Side-chain preferences of a minibinder against ribosomal protein eS24

The target was eS24, a protein of the small ribosomal subunit from the archaeon Halorubrum lacusprofundi. The modelled site combined strand residues and a loop near its N terminus with a helix and loop farther along the chain.

Target sequence: MDVDIISEEENPMLHRTDIRFETTHEEATPSRLSVRDSLAAKLDKASEEVVVHELDTKFGMRKTIGYAKVYDTAEDALDVEQEYMLERNKIGGEVEADAEEA

Starting binder, a helical protein of 94 residues: DRVRRAIVRQMERFRNPRRKRIARRVYERYFRGLSEREAKRNLRAILSFFEILNSPSPRRMVRYLEAGARFARRQGMRQLELALRAFLREFRRQ

No assay stood behind any of this: the structures were predictions, and every outcome came from scoring them. Each design mutated the incumbent, the best binder so far.

The first design changed arginine 44 to glutamine in helix 3 and alanine 67 to glutamate in helix 4. Their original contacts were unknown, since the starting binder could not be placed reliably. The result was a predicted gain, and this became the incumbent. Gln44 hydrogen-bonded to the target's Glu9 and Glu10 backbone and lay against Asn11, while Glu67 hydrogen-bonded to target His15. Either mutation could have helped settle the binder.

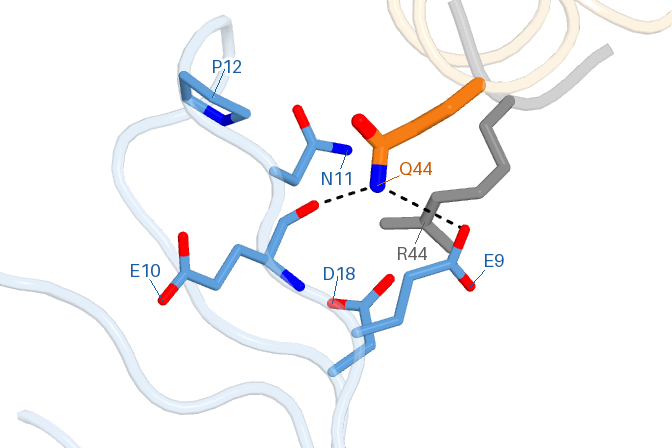
Arginine 44 to glutamine near target Glu9, Glu10 and Asn11, with the old side chain gray, the new one orange and target residues blue. In every panel, a dashed line is a polar contact in that particular model; the text follows the consensus of the predictions, so the two can differ.

Next came arginine 59 to lysine, in helix 4, where the arginine formed a salt bridge with target Glu96. Predicted affinity held level, and the incumbent stayed. Lysine paired with target Asp98 instead, apparently an even trade.

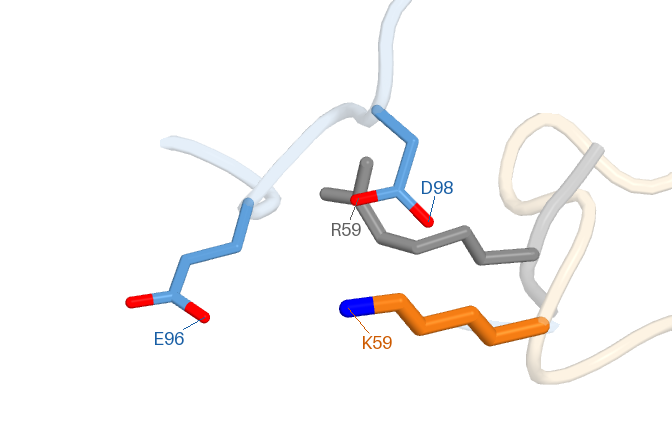
Arginine 59 to lysine, with target Glu96 and Asp98.

Arginine 59 to glutamate and arginine 60 to glutamate replaced the salt-bridge partners of target Glu96 and Asp79, respectively. This design was expected to be a weaker binder. Glu59 found no stable partner, Glu60 sat close to Asp79, and binder Gln44 came off target Asn11. Two charge reversals facing an acidic protein may have been too much, though their shares could not be separated.

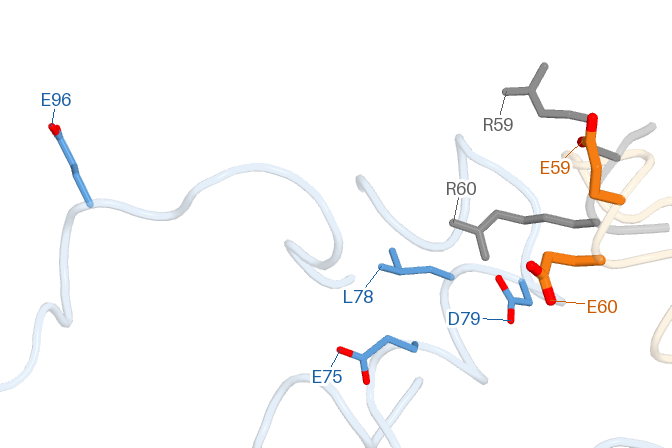
Arginines 59 and 60 to glutamate, with target Asp79 and Glu96.

Serine 55 to isoleucine, in a loop, came with leucine 84 to isoleucine in helix 5. The serine had hydrogen-bonded to the backbone of target Asp79, and the leucine had rested on target Met13. Predicted affinity rose sharply, and both mutations were carried forward. Ile55 lay against target Val80, whereas Ile84 only grazed Met13. Covering the valine with a nonpolar side chain was a plausible reason, but neither mutation was tested alone.

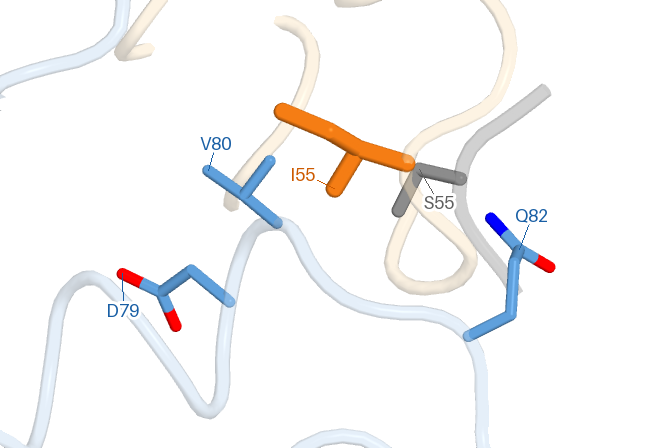
Serine 55 to isoleucine, with target Asp79, Val80 and Gln82.

Phenylalanine 71 to tyrosine was paired with arginine 93 to serine. The ring, in helix 4, had covered target Pro12 and Met13, while the arginine, in helix 5, had no lasting contact. The score hardly moved, and neither was kept. Tyr71 covered the same pair and Ser93 stayed free, so the hydroxyl seemed to add little.

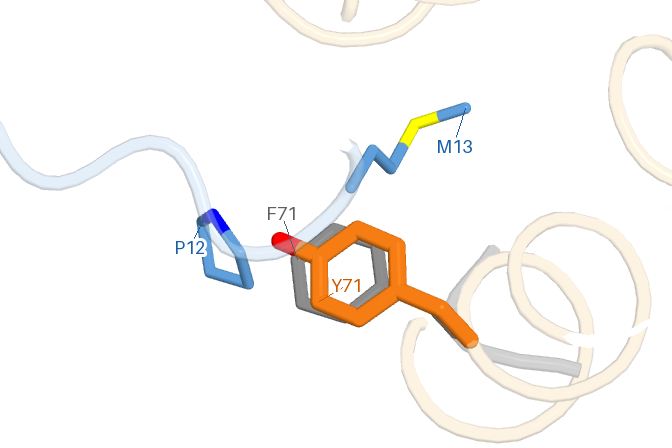
Phenylalanine 71 to tyrosine, with target Pro12 and Met13.

Glutamine 44 to threonine and phenylalanine 71 to valine altered the residues that together spanned target Glu9 through Met13. By the model, this design was less likely to bind. Thr44 kept the bond to Glu9 but missed the Glu10 backbone and Asn11, and Val71 still touched Pro12 and Met13. Shorter reach at 44 or a smaller surface at 71 could have been responsible.

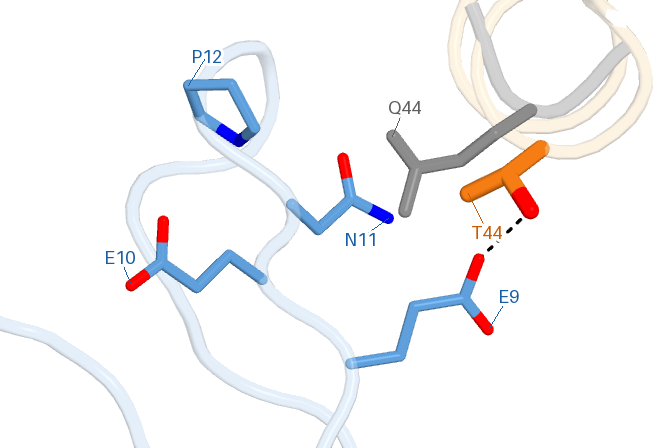
Glutamine 44 to threonine, with target Glu9, Glu10 and Asn11.

Proline 58 to phenylalanine changed a helix 4 residue with no regular target partner. There was no appreciable predicted change, so the incumbent stood. The backbones of binder Phe58 and Ser57 hydrogen-bonded to target Glu101, and binder Arg59 paired with target Glu100. Contacts with this acidic tail seemed to be worth little, perhaps because it was mobile.

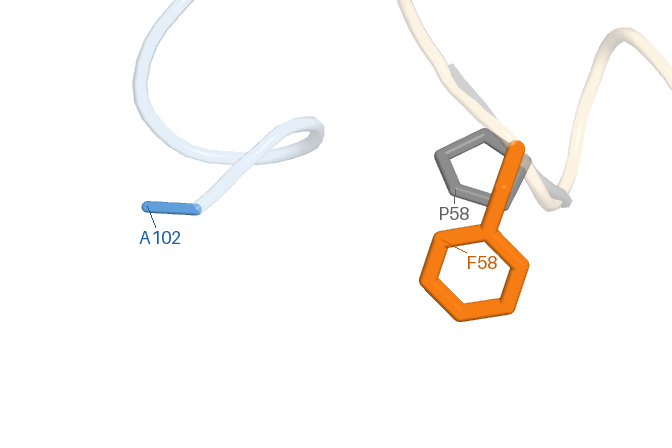
Proline 58 to phenylalanine, with target Ala102.

Proline 58 to phenylalanine then returned alongside glutamine 44 to lysine, at the position holding target Glu9, Glu10 and Asn11. A slight predicted loss followed. Lys44 formed salt bridges with target Glu9 and Asp18 and still touched Asn11, but lacked the bond to the Glu10 backbone; Phe58 had no persistent contact. Since Phe58 alone had been neutral, lysine was the likelier cause, its charge pairs not quite replacing the amide's hydrogen bonds.

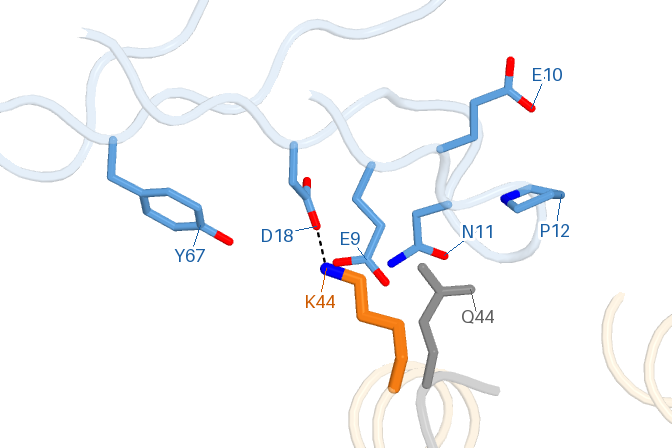
Glutamine 44 to lysine, with target Glu9, Asn11 and Asp18.

Phenylalanine 71 to tyrosine was also tried by itself, over target Pro12 and Met13. It scored on a par with the incumbent and was not adopted. Both contacts persisted, suggesting that either aromatic ring suited this nonpolar patch.

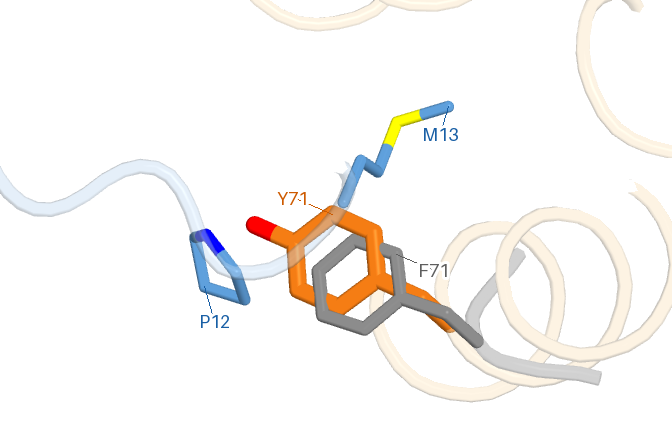
Phenylalanine 71 to tyrosine, beside target Pro12 and Met13.

Another design combined arginine 60 to glutamate with tyrosine 64 to phenylalanine, both in helix 4. Arg60 had paired with target Asp79, while Tyr64 had nestled among target Leu14, His15, Asp79 and Val80 and hydrogen-bonded to Asp76. Predicted affinity was essentially unchanged, and the incumbent remained. Phe64 kept the packing without the hydrogen bond, and Glu60 lay against Asp79 despite their like charges. Neither the salt bridge nor the hydroxyl appeared essential.

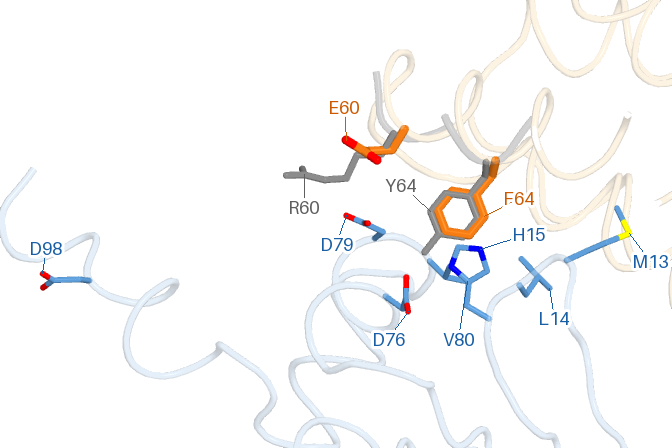
Tyrosine 64 to phenylalanine and arginine 60 to glutamate, with target Leu14, His15, Asp76, Asp79 and Val80.

Arginine 59 to asparagine replaced a side chain that, in this incumbent, had no settled contact. The score registered a near tie, and the mutation was dropped. Asn59 was equally unengaged, as might be expected of a peripheral position.

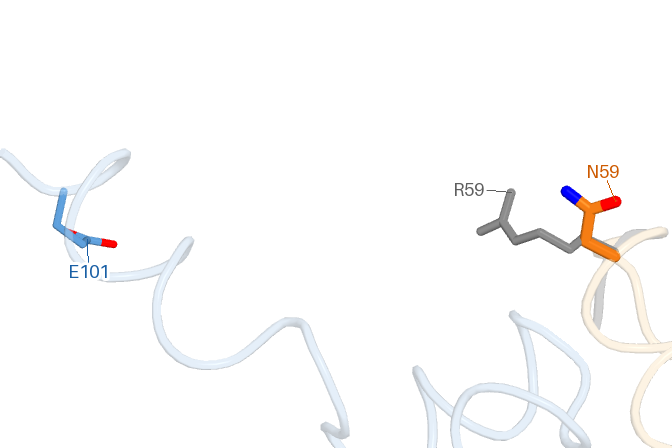
Arginine 59 to asparagine, with target Glu101.

Glutamine 44 to glycine and glutamate 67 to threonine changed the hydrogen-bond partners of target Glu9 and Glu10 and of target His15, respectively. Predicted affinity fell. Gly44 no longer engaged the target, Thr67 only brushed His15, and the backbone of binder Asn54 lost its bond to target Gln82. The missing hydrogen bonds probably explained the loss, in unknown proportions.

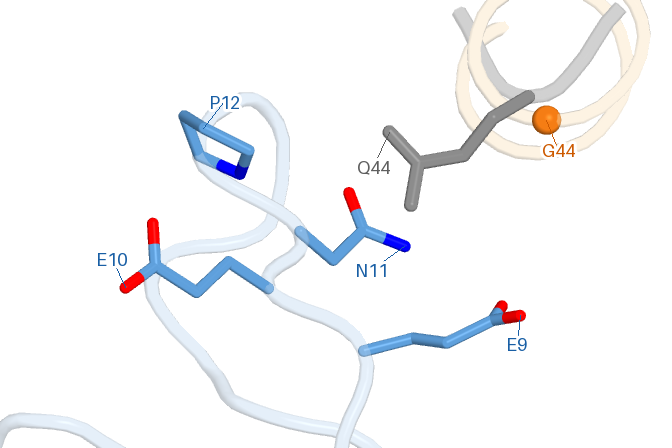
Glutamine 44 to glycine, with target Glu9, Glu10 and Asn11.

Glutamine 44 to asparagine came with isoleucine 52 to valine, also in helix 3. The glutamine had spanned target Glu9 to Asn11, and the isoleucine had leaned on target Leu14. This design was inferior by the score. Asn44 reached only Glu9, Val52 still met Leu14, and binder Asn54 again let go of target Gln82. Each side chain was a carbon shorter, and the contacts hinted, without proof, that this mattered more at 44.

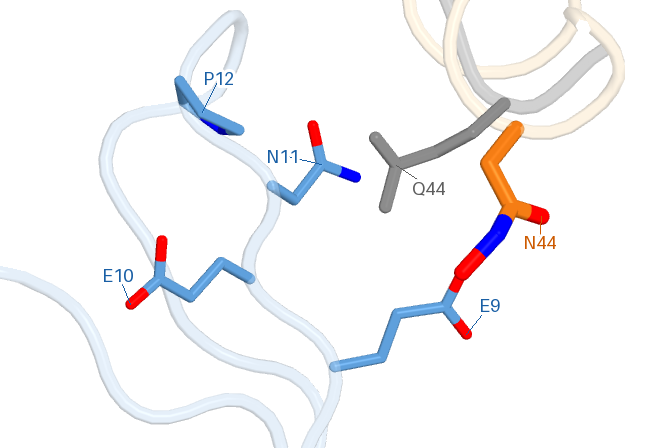
Glutamine 44 to asparagine, with target Glu9, Glu10 and Asn11.

Arginine 15 to glutamate reversed a charge in a binder loop that just skimmed target Gln82 and Tyr84. The model found binding about as likely as before, leaving the incumbent in place. Glu15 made no lasting contact, so the arginine had probably contributed little.

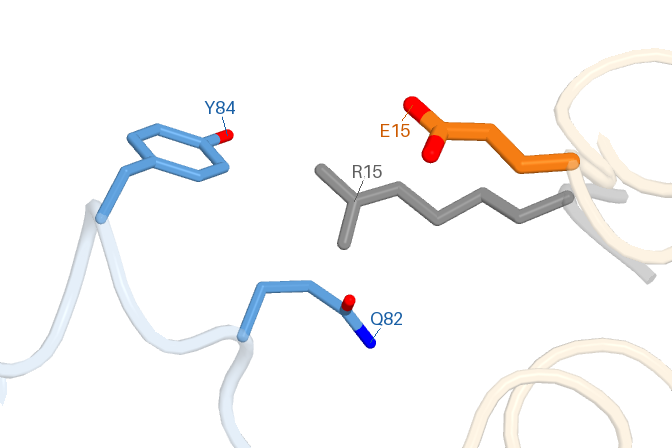
Arginine 15 to glutamate, with target Gln82 and Tyr84.

Alanine 45 to leucine, in helix 3, was combined with tyrosine 64 to histidine. The alanine had scarcely reached target Met13, while the tyrosine had bridged the target's Leu14 loop and Val80 helix. The predicted loss was large. Leu45 pressed on Met13, His64 traded all the ring's contacts for a hydrogen bond to target Asp79, and binder Gln44 lost target Glu9 and Asn11. A smaller, more polar ring may have filled the site poorly, or the leucine may have displaced its neighbor.

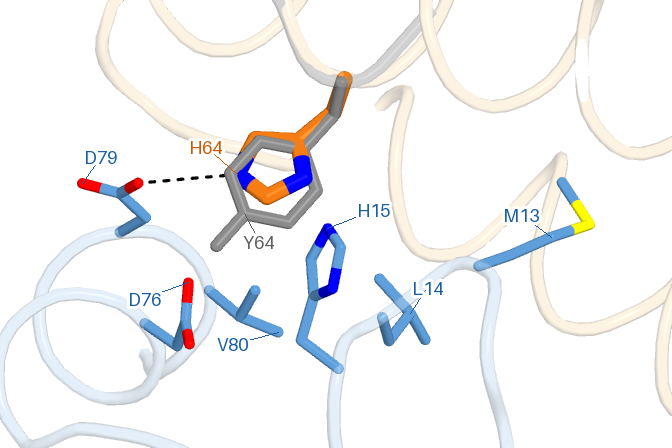
Tyrosine 64 to histidine, with target Leu14, His15, Asp79 and Val80.

Isoleucine 52 to tryptophan, at a contact with target Leu14, accompanied proline 58 to aspartate, where there had been no partner. This design was expected to be a far weaker binder. Trp52 lay across target Met13 and Leu14 and hydrogen-bonded to the Met13 backbone, but binder Ile55 left target Val80, and binder Tyr64 lost target Leu14 and Asp76. The bulky indole may have wedged the surfaces apart, although an effect of the aspartate could not be excluded.

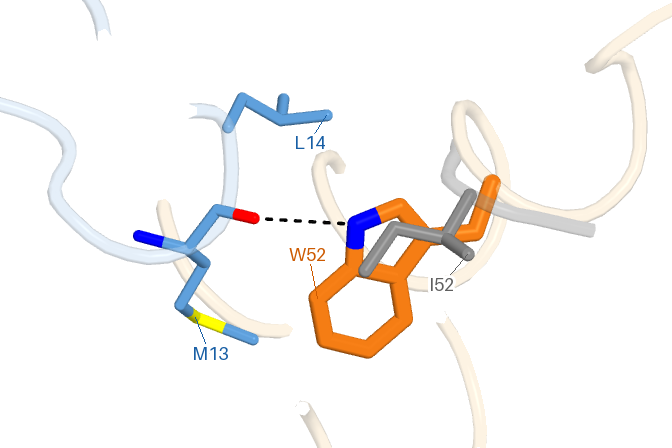
Isoleucine 52 to tryptophan, with target Met13 and Leu14.

Arginine 60 to threonine replaced a residue that lay along target Asp79 and formed a salt bridge with it. The design was slightly superior by the score and became the incumbent. Thr60 still touched Asp79, and binder Tyr64 gained a hydrogen bond to target His15. Perhaps the smaller neighbor let the ring settle a little better.

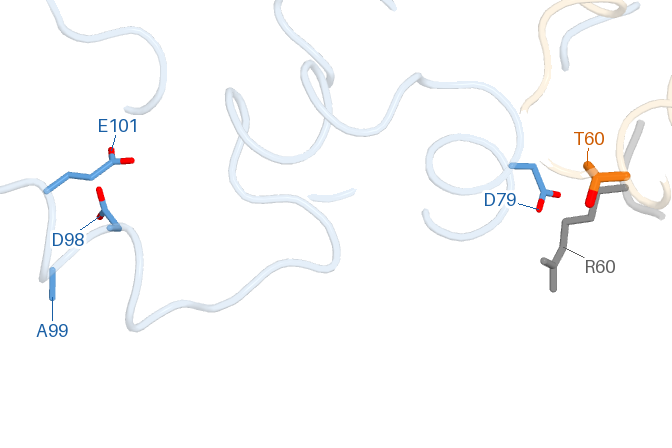
Arginine 60 to threonine, with target Asp79 and Asp98.

Arginine 13 to tryptophan, at a helix 1 position without a stable contact, was tried with tyrosine 64 to phenylalanine, where the hydroxyl now bonded to target His15 and Asp76. Predicted affinity stayed about the same, and neither was retained. Trp13 found no partner, while Phe64 lost those bonds but kept the packing, again suggesting that the ring mattered more than its hydroxyl.

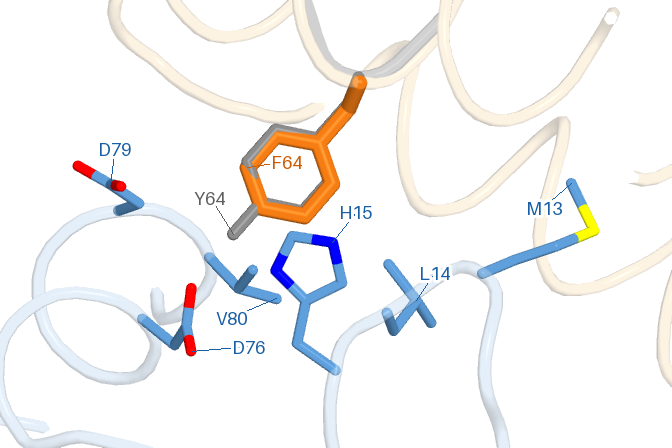
Tyrosine 64 to phenylalanine, with target Leu14, His15, Asp76 and Val80.

The best design overall carried Gln44, Ile55, Thr60, Glu67 and Ile84. Its interface was modelled with confidence, and it was expected to be a far stronger binder than the start.

Final sequence: DRVRRAIVRQMERFRNPRRKRIARRVYERYFRGLSEREAKRNLQAILSFFEILNIPSPRTMVRYLEEGARFARRQGMRQLELAIRAFLREFRRQ

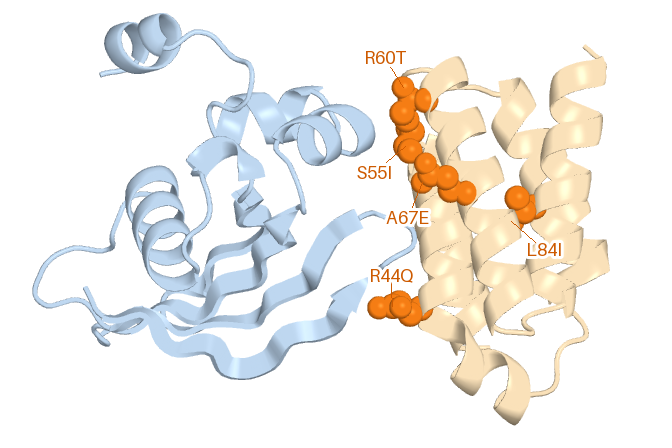
The final complex, with the target pale blue, the binder pale orange and side chains that differ from the start as orange spheres.

The predictions favored a binder that laid helices 3 and 4 over the target's nonpolar patch. That meant tyrosine or phenylalanine at 64, between target Leu14 and Val80, either ring at 71 over target Pro12 and Met13, and medium aliphatic side chains at 52 and loop position 55, against Leu14 and Val80. At the rim they favored glutamine at 44, long enough to reach both target Glu9 and the Glu10 backbone, together with glutamate at 67 for target His15 and, slightly, threonine at 60. Binder Ser48 also bonded to target Asn11, binder Glu51 paired with target Arg16 and Lys69, and binder Arg63 with target Asp79, though these positions were never varied.

The predictions disfavored designs with a shorter residue at 44, tryptophan at 52, histidine at 64 with leucine at 45, or glutamates at both 59 and 60, each seen only in double mutants. Extra contacts with the target's acidic tail brought no predicted benefit.